Researcher: The target is an Mth938-like domain-containing protein from an Alphaproteobacteria bacterium, possibly one domain of it: MPAPDPAQVQVIRTYGPGHFLISGRDWREPVLVMAGATAPWPVTRPEELSADNVAIVRAGAAPAEILVVGCGSRAVFIAPAVRAALKAAGLAIEVVDTGSACRIYNVLLAEGRRVAAALIPL

The starting design is a 68-residue minibinder: NSITAEEDGDFIRFRVEEDYRDSDGKWRTLRPVFEVRKDHPPGFEDDVLRDAEIIVRIIKRLAERAKQ

Predicted starting complex, target first:
Amino acid sequence: MPAPDPAQVQVIRTYGPGHFLISGRDWREPVLVMAGATAPWPVTRPEELSADNVAIVRAGAAPAEILVVGCGSRAVFIAPAVRAALKAAGLAIEVVDTGSACRIYNVLLAEGRRVAAALIPL
Amino acid sequence: NSITAEEDGDFIRFRVEEDYRDSDGKWRTLRPVFEVRKDHPPGFEDDVLRDAEIIVRIIKRLAERAKQ
Repeated sequence: MPAPDPAQVQVIRTYGPGHFLISGRDWREPVLVMAGATAPWPVTRPEELSADNVAIVRAGAAPAEILVVGCGSRAVFIAPAVRAALKAAGLAIEVVDTGSACRIYNVLLAEGRRVAAALIPL
Repeated sequence: NSITAEEDGDFIRFRVEEDYRDSDGKWRTLRPVFEVRKDHPPGFEDDVLRDAEIIVRIIKRLAERAKQ
């Protein structure tokens, strides 16, 4: 491993037009940020949010309890059926703009919460 | 609720204090700290105050779930 991930904690260091700096890496695509890992989120638009395409945030030893969804410049409508499916999967979700999502994620992470983020770049 | 801002190099640090009543009727205080780059829009005070309210909403929802 070339350099250690800082405590494997995925802090969103920078977020701006078209990119994120997370754990020393630059990301220029939609991402899922979770305990110990950041991965591509296989969507192009926030309306594609589903329980299936974020399921990985519940996988593993430390499943997320909170999912903060960053929709780009503005929050978008998410259908009640999608919200219900995410709740049934054990996720409390908040749907906001990406700037807010990044800031909220970092605060909840610092508070020791099991939080993940699903982010569309600004 | 209150907010203070302090510049530190390329960052602005917002310290927020949010009082709320938990589900048991007791007062609690959340003191989140937001660090935002000075050149990174949109890191304005109103946005940070809104973020803090959302965090309180999340924490209250988790506390309700824990009682089930």

What is the site like?

Modeller: The target offers a hydrophobic patch of Ile66, Ile104, Val107 and Leu108, bordered by charged Glu94, Arg103 and Arg113. The binder's helix lies across it, while a strand and loop reach target Thr14 and Tyr15. Every structure, gain, loss and neutral result here is estimated by computation rather than measured.

Researcher: The first round changes binder Val36 to Ala, Asp51 to Arg and Ile54 to Val. What happens?

Modeller: The predicted effect is strongly negative, and no reliable pose emerges. On the helix, Asp51 originally hydrogen-bonds to target Ser100 and forms a salt bridge with target Arg103, so arginine plausibly turns attraction into repulsion. The other substitutions shrink hydrophobic side chains and may contribute.

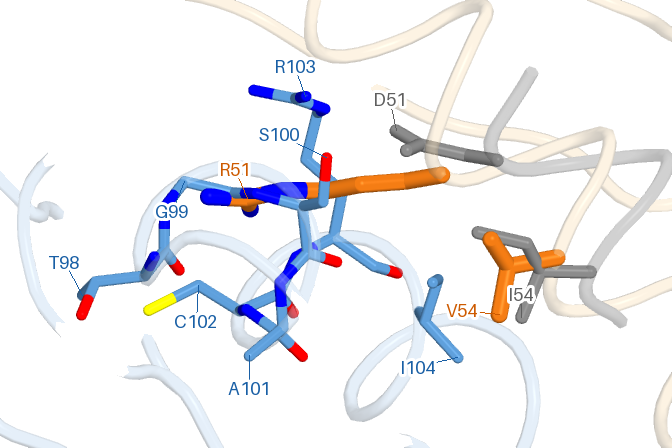
Asp51 to Arg and Ile54 to Val near target Ser100, Arg103 and Ile104, with old side chains gray, new ones orange and target residues blue. Throughout, dashed lines are the polar contacts of just the one model drawn; the discussion ignores those that don't recur across predictions.

Researcher: What about Arg37 to Tyr with Asp51 to His?

Modeller: That is far inferior by the score, with no dependable placement. Histidine probably cannot replace the carboxylate facing target Arg103, although replacing strand residue Arg37, which rests against target Thr14, could also matter.

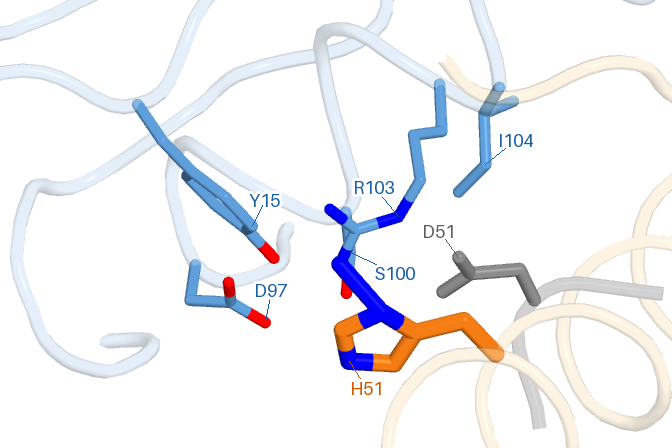
Asp51 to His near target Ser100, Arg103 and Ile104.

Researcher: And Ile54 to Val, Ile59 to Ala and Arg61 to Ala?

Modeller: Together they are predicted to diminish binding sharply, leaving the pose uncertain. In the starting helix, Ile54 touches target Glu94 and Ile104, Ile59 touches target Arg113, and Arg61 bonds to target Glu94 and the Ile93 backbone. Trimming them all may remove too much support.

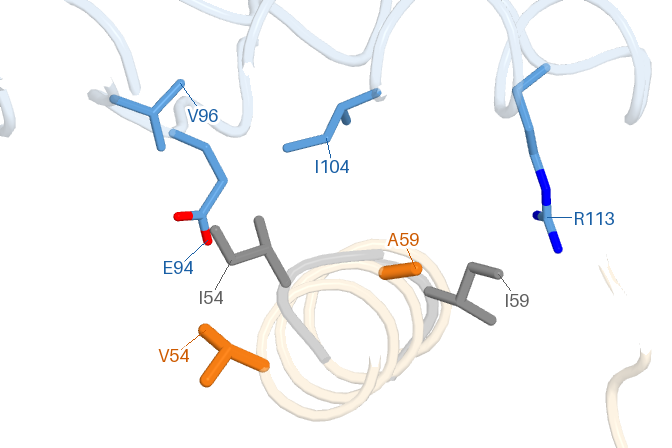
Ile59 to Ala and Ile54 to Val near target Glu94, Ile104 and Arg113.

Researcher: How do Leu30 to Glu, Ile58 to Asp and Ile59 to Asp fare?

Modeller: They are greatly inferior by the score and yield no trustworthy pose. Strand residue Leu30 only grazes target Glu111, but helix residue Ile58 nestles against target Ile66, Glu94 and Leu108. Burying a negative charge there, beside another, is probably costly.

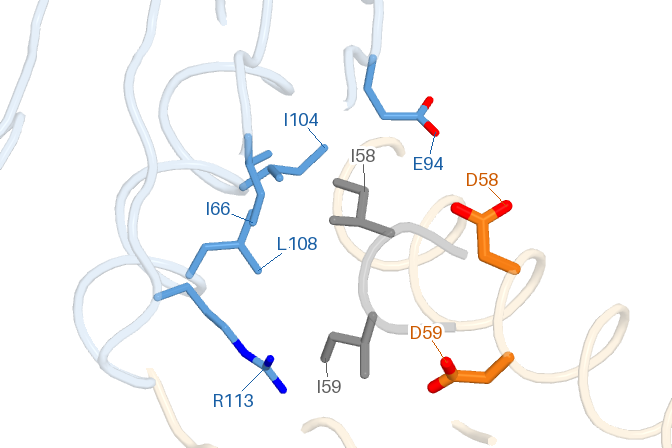
Ile58 to Asp and Ile59 to Asp near target Ile66, Glu94, Leu108 and Arg113.

Researcher: What follows from His40 to Met and Arg61 to Ala?

Modeller: The pair is predicted to boost binding and becomes the running best. Loop residue 40 keeps its contact with target Tyr15, whose ring may suit flexible, nonpolar methionine. Ala61 gives up the arginine's salt bridge and hydrogen bond, while binder Leu62 gains contact with target Glu65. Neither substitution can be credited alone.

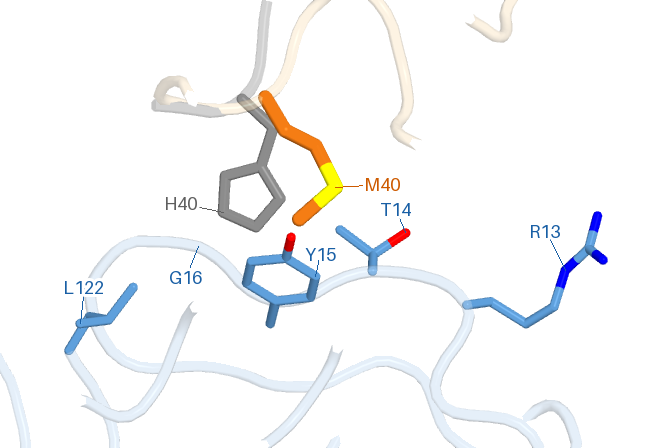
His40 to Met near target Thr14 and Tyr15.

Researcher: On that design, what about Asp47 to Asn, Arg50 to Gln and Leu62 to Phe?

Modeller: These helix substitutions have a large negative predicted effect. Asn47, like the aspartate, only skims target Arg103, and Phe62 adds contact with target Ala92. However, position 50 loses its salt bridge to target Asp97, and binder Arg65 loses its hydrogen bond to the backbone of target Gly90. Extra packing here and elsewhere apparently cannot compensate.

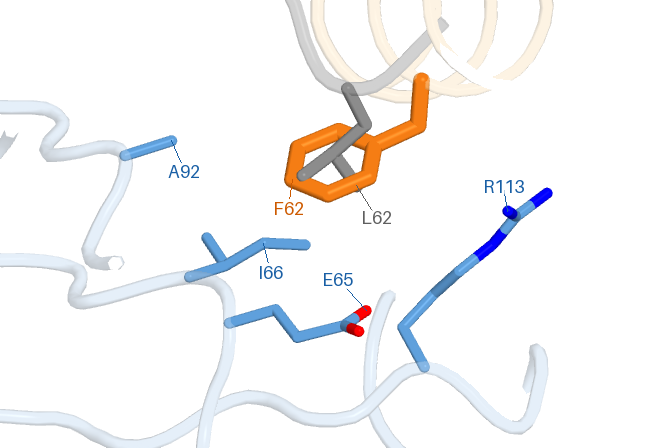
Leu62 to Phe near target Glu65, Ile66 and Ala92.

Researcher: And Phe11 to His with Pro41 to Ile?

Modeller: By the score, it is far inferior. Neither position holds a steady target contact before or after, so the contacts do not explain this. The binder's own strand packing or loop shape might suffer.

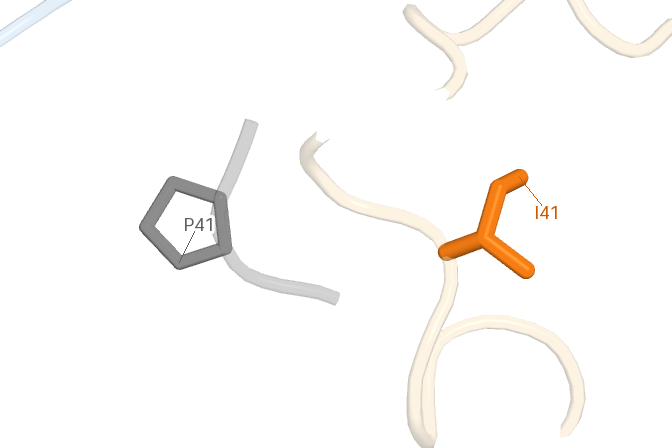
Pro41 to Ile, with no target residue close enough to draw.

Researcher: What do Asp51 to Glu and Ile55 to Val do?

Modeller: They are predicted to diminish binding greatly. Glu51 still bonds to target Ser100 and Arg103 but loses the aspartate's close packing. Val55 stays on target Ile104 while trading target Val107 for Ser100 and Arg103. The pose shifts, bringing binder Arg13 near the target's own Arg13. Side-chain length seems to matter here even when charge is conserved.

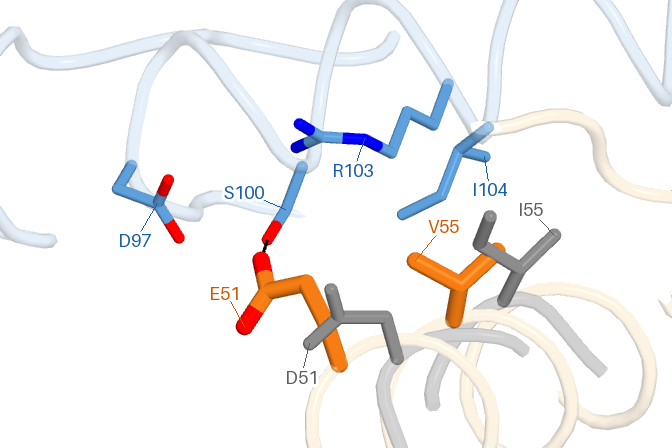
Asp51 to Glu and Ile55 to Val near target Ser100, Arg103 and Ile104.

Researcher: How about Val36 to Pro and Arg57 to Phe?

Modeller: The predicted effect is heavily negative. Helix residue Arg57 forms a salt bridge with target Glu94, which phenylalanine merely brushes. Pro36 loses a faint contact with target Arg103 and, lacking a backbone hydrogen-bond donor, may disrupt its strand. Either could be responsible.

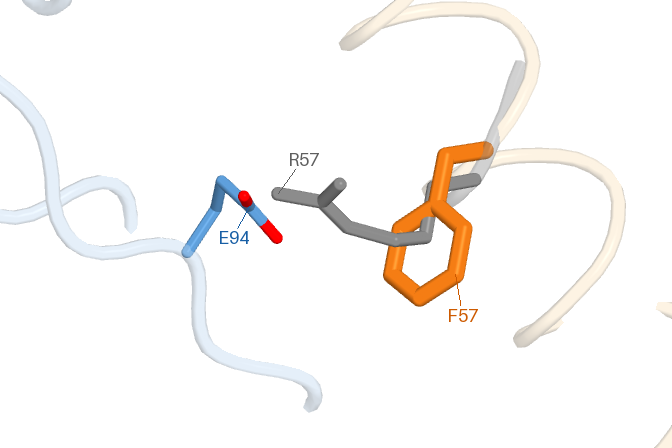
Arg57 to Phe beside target Glu94.

Researcher: And Pro32 to Asp with Arg50 to Glu?

Modeller: That variant is far inferior by the score and cannot be placed reliably. Loop residue Pro32 lies near target Val107 and Glu111, while Arg50 pairs with target Asp97. Each new carboxylate could therefore meet a like charge.

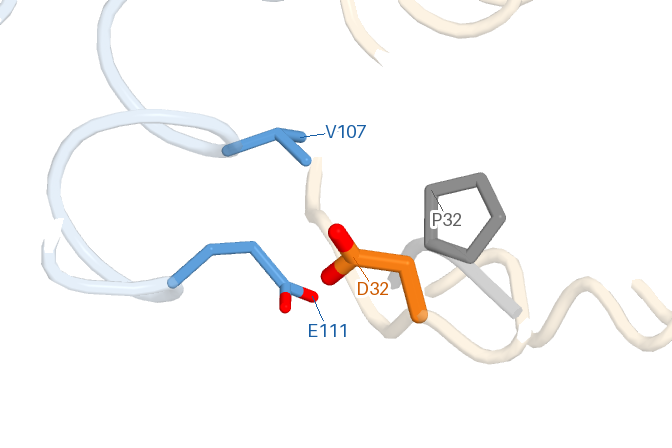
Pro32 to Asp near target Val107 and Glu111.

Researcher: What comes of Asp19 to Asn and Ile54 to Val?

Modeller: The result is superior by the score, so both carry forward. Val54 keeps the contacts with target Glu94 and Ile104 and adds target Val96, suggesting that the smaller side chain fits well, though binder Leu62 leaves target Glu65. Strand position 19 has no lasting target contact but could act indirectly.

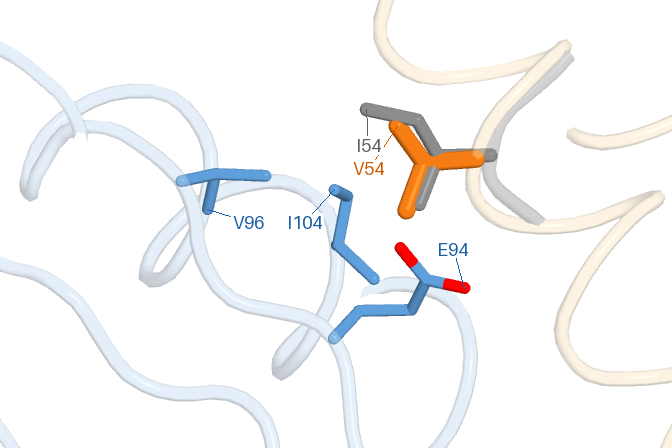
Ile54 to Val near target Glu94, Val96 and Ile104.

Researcher: What about Gly43 to Ile alone?

Modeller: Its predicted effect is positive, and it joins the running best. Glycine in this loop makes no stable target contact, whereas isoleucine lies against target Arg103. The gain belongs to this substitution, plausibly because arginine's hydrocarbon stem offers a packing surface.

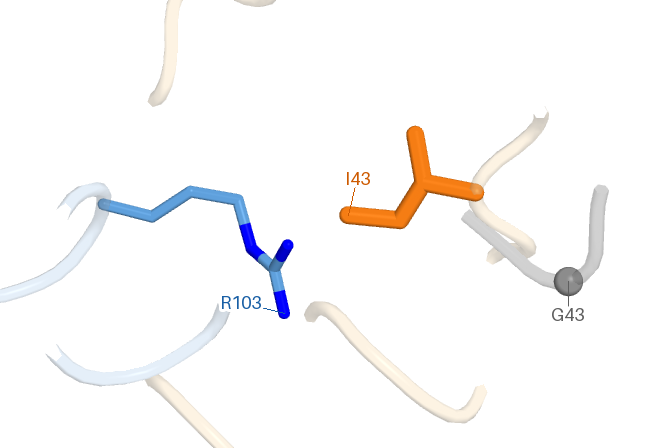
Gly43 to Ile beside target Arg103.

Researcher: How do Met40 to Ser, Asp47 to Ile and Arg50 to Glu compare?

Modeller: They are predicted to diminish binding severely, with no convincing pose. Met40 now covers target Thr14 and Tyr15, which small, polar serine probably cannot do. Positions 47 and 50 hardly engage the target in the running best, but their altered charges may also count.

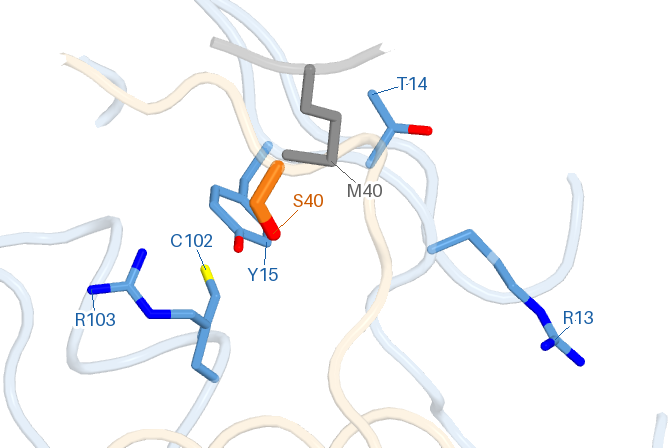
Met40 to Ser near target Arg13, Thr14 and Tyr15.

Researcher: And Ile43 to Thr with Arg57 to Lys?

Modeller: The predicted effect is roughly neutral, so the running best stands. Thr43 still meets target Arg103, and Lys57 preserves the packing and salt bridge with target Glu94. A branched side chain at 43 and a positive charge at 57 appear sufficient.

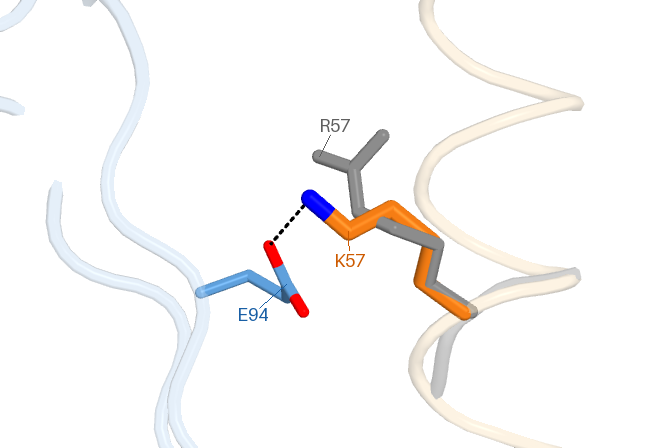
Arg57 to Lys beside target Glu94.

Researcher: What about Arg37 to Phe, Phe44 to Thr and Glu53 to Gln?

Modeller: This round is predicted to boost binding, and all three carry forward. Arg37 only grazes target Arg13 and Thr14, whereas Phe37 settles against that arginine, perhaps because an aromatic ring suits it better than another positive charge. Positions 44 and 53 stay off the interface but may contribute. Elsewhere, binder Pro41 and Ile59 gain contact with target Tyr15 and Arg113, respectively, and binder Arg65 bonds to the backbone of target Leu91, while binder Phe34 leaves target Arg103.

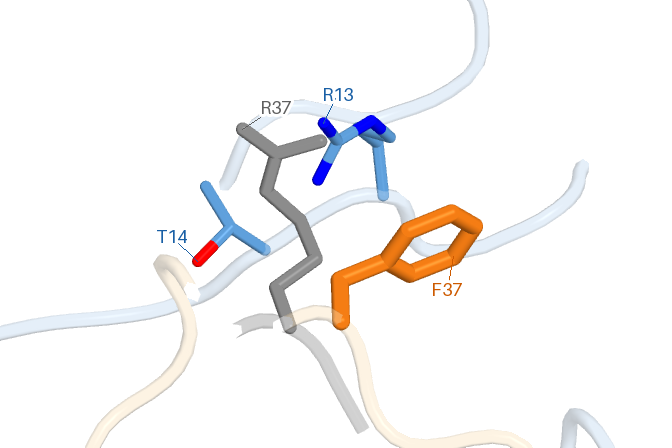
Arg37 to Phe near target Arg13 and Thr14.

Researcher: What does Ile59 to Ala do alone?

Modeller: It is about level by the score and is not kept. The contact with target Arg113 disappears, as does binder Arg65's bond to target Leu91, so both seem dispensable here. This variant contains all the third round's substitutions, suggesting that their cost depends on the surrounding sequence.

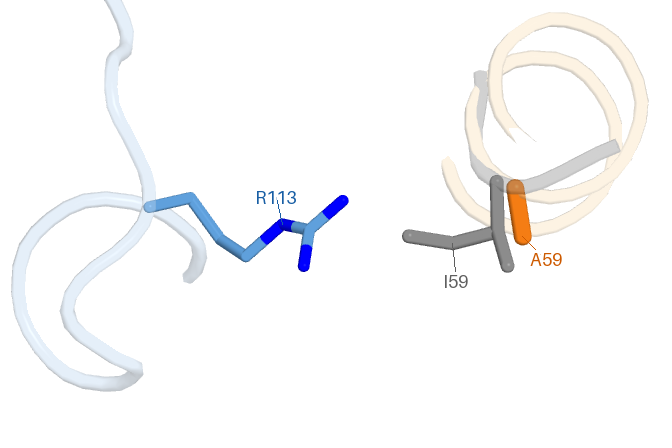
Ile59 to Ala beside target Arg113.

Researcher: And Asp39 to Glu with Leu62 to Ile?

Modeller: Predicted binding is essentially unchanged, and the running best stays. In the loop, Glu39 keeps the salt bridge to target Arg13, adding packing and a backbone hydrogen bond with target Thr14. Ile62 retains target Ile66 and adds target Glu65. More contacts need not mean a superior score.

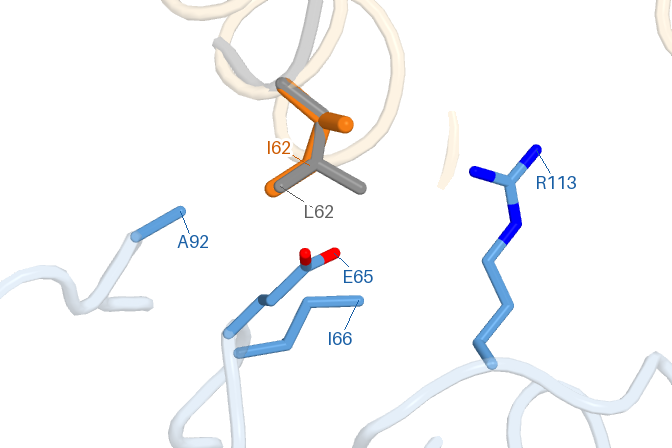
Leu62 to Ile near target Glu65 and Ile66.

Researcher: How about Phe37 to Ala and Ile43 to His?

Modeller: The pair is far inferior by the score. Ala37 loses the packing against target Arg13, and His43 scarcely reaches target Arg103. Binder Pro41 and Arg65 also let go of target Tyr15 and Leu91, respectively. Uncovering both target arginines is a plausible cause, though the substitutions' shares are unknown.

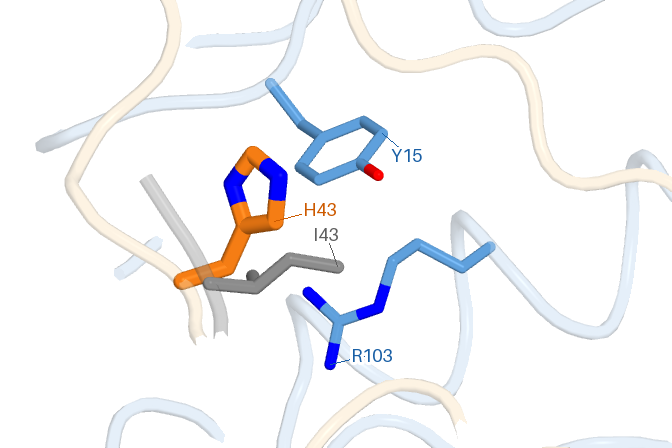
Ile43 to His near target Tyr15 and Arg103.

Researcher: Which design is best overall?

Modeller: The fifteenth round's design, which is far superior to the start by the score and has a confidently predicted interface. It carries Asn19, Phe37, Met40, Ile43, Thr44, Gln53, Val54 and Ala61: NSITAEEDGDFIRFRVEENYRDSDGKWRTLRPVFEVFKDMPPITEDDVLRDAQVIVRIIKALAERAKQ

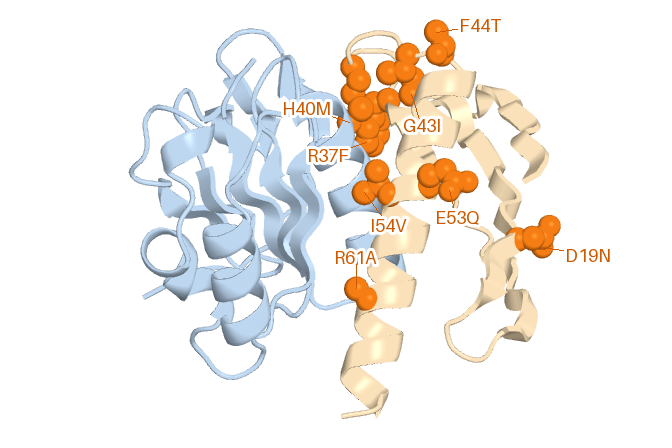
The final complex, with the target pale blue, the binder pale orange and side chains that differ from the start as orange spheres.

Researcher: What does this target want from a binder?

Modeller: The predictions favor a helix with an aliphatic face, where Val54, Ile55, Ile58 and Leu62, helped by strand residue Phe34, cover target Ile66, Val96, Ile104 and Val107. Polar anchors surround it: a short acid at 51 for target Ser100 and Arg103, arginine or lysine at 57 for target Glu94, and Arg65 for the target backbone at Gly90 and Leu91.

Beyond the helix, they favor an aromatic ring at 37 and an acid at 39 for target Arg13, methionine at 40 for target Thr14 and Tyr15, and isoleucine or threonine at 43 for target Arg103. They disfavor replacing Asp51, putting acids on the hydrophobic face or at 32 and 50, placing proline at 36, and shrinking 37 or 40, although each warning rests on substitutions made in combination.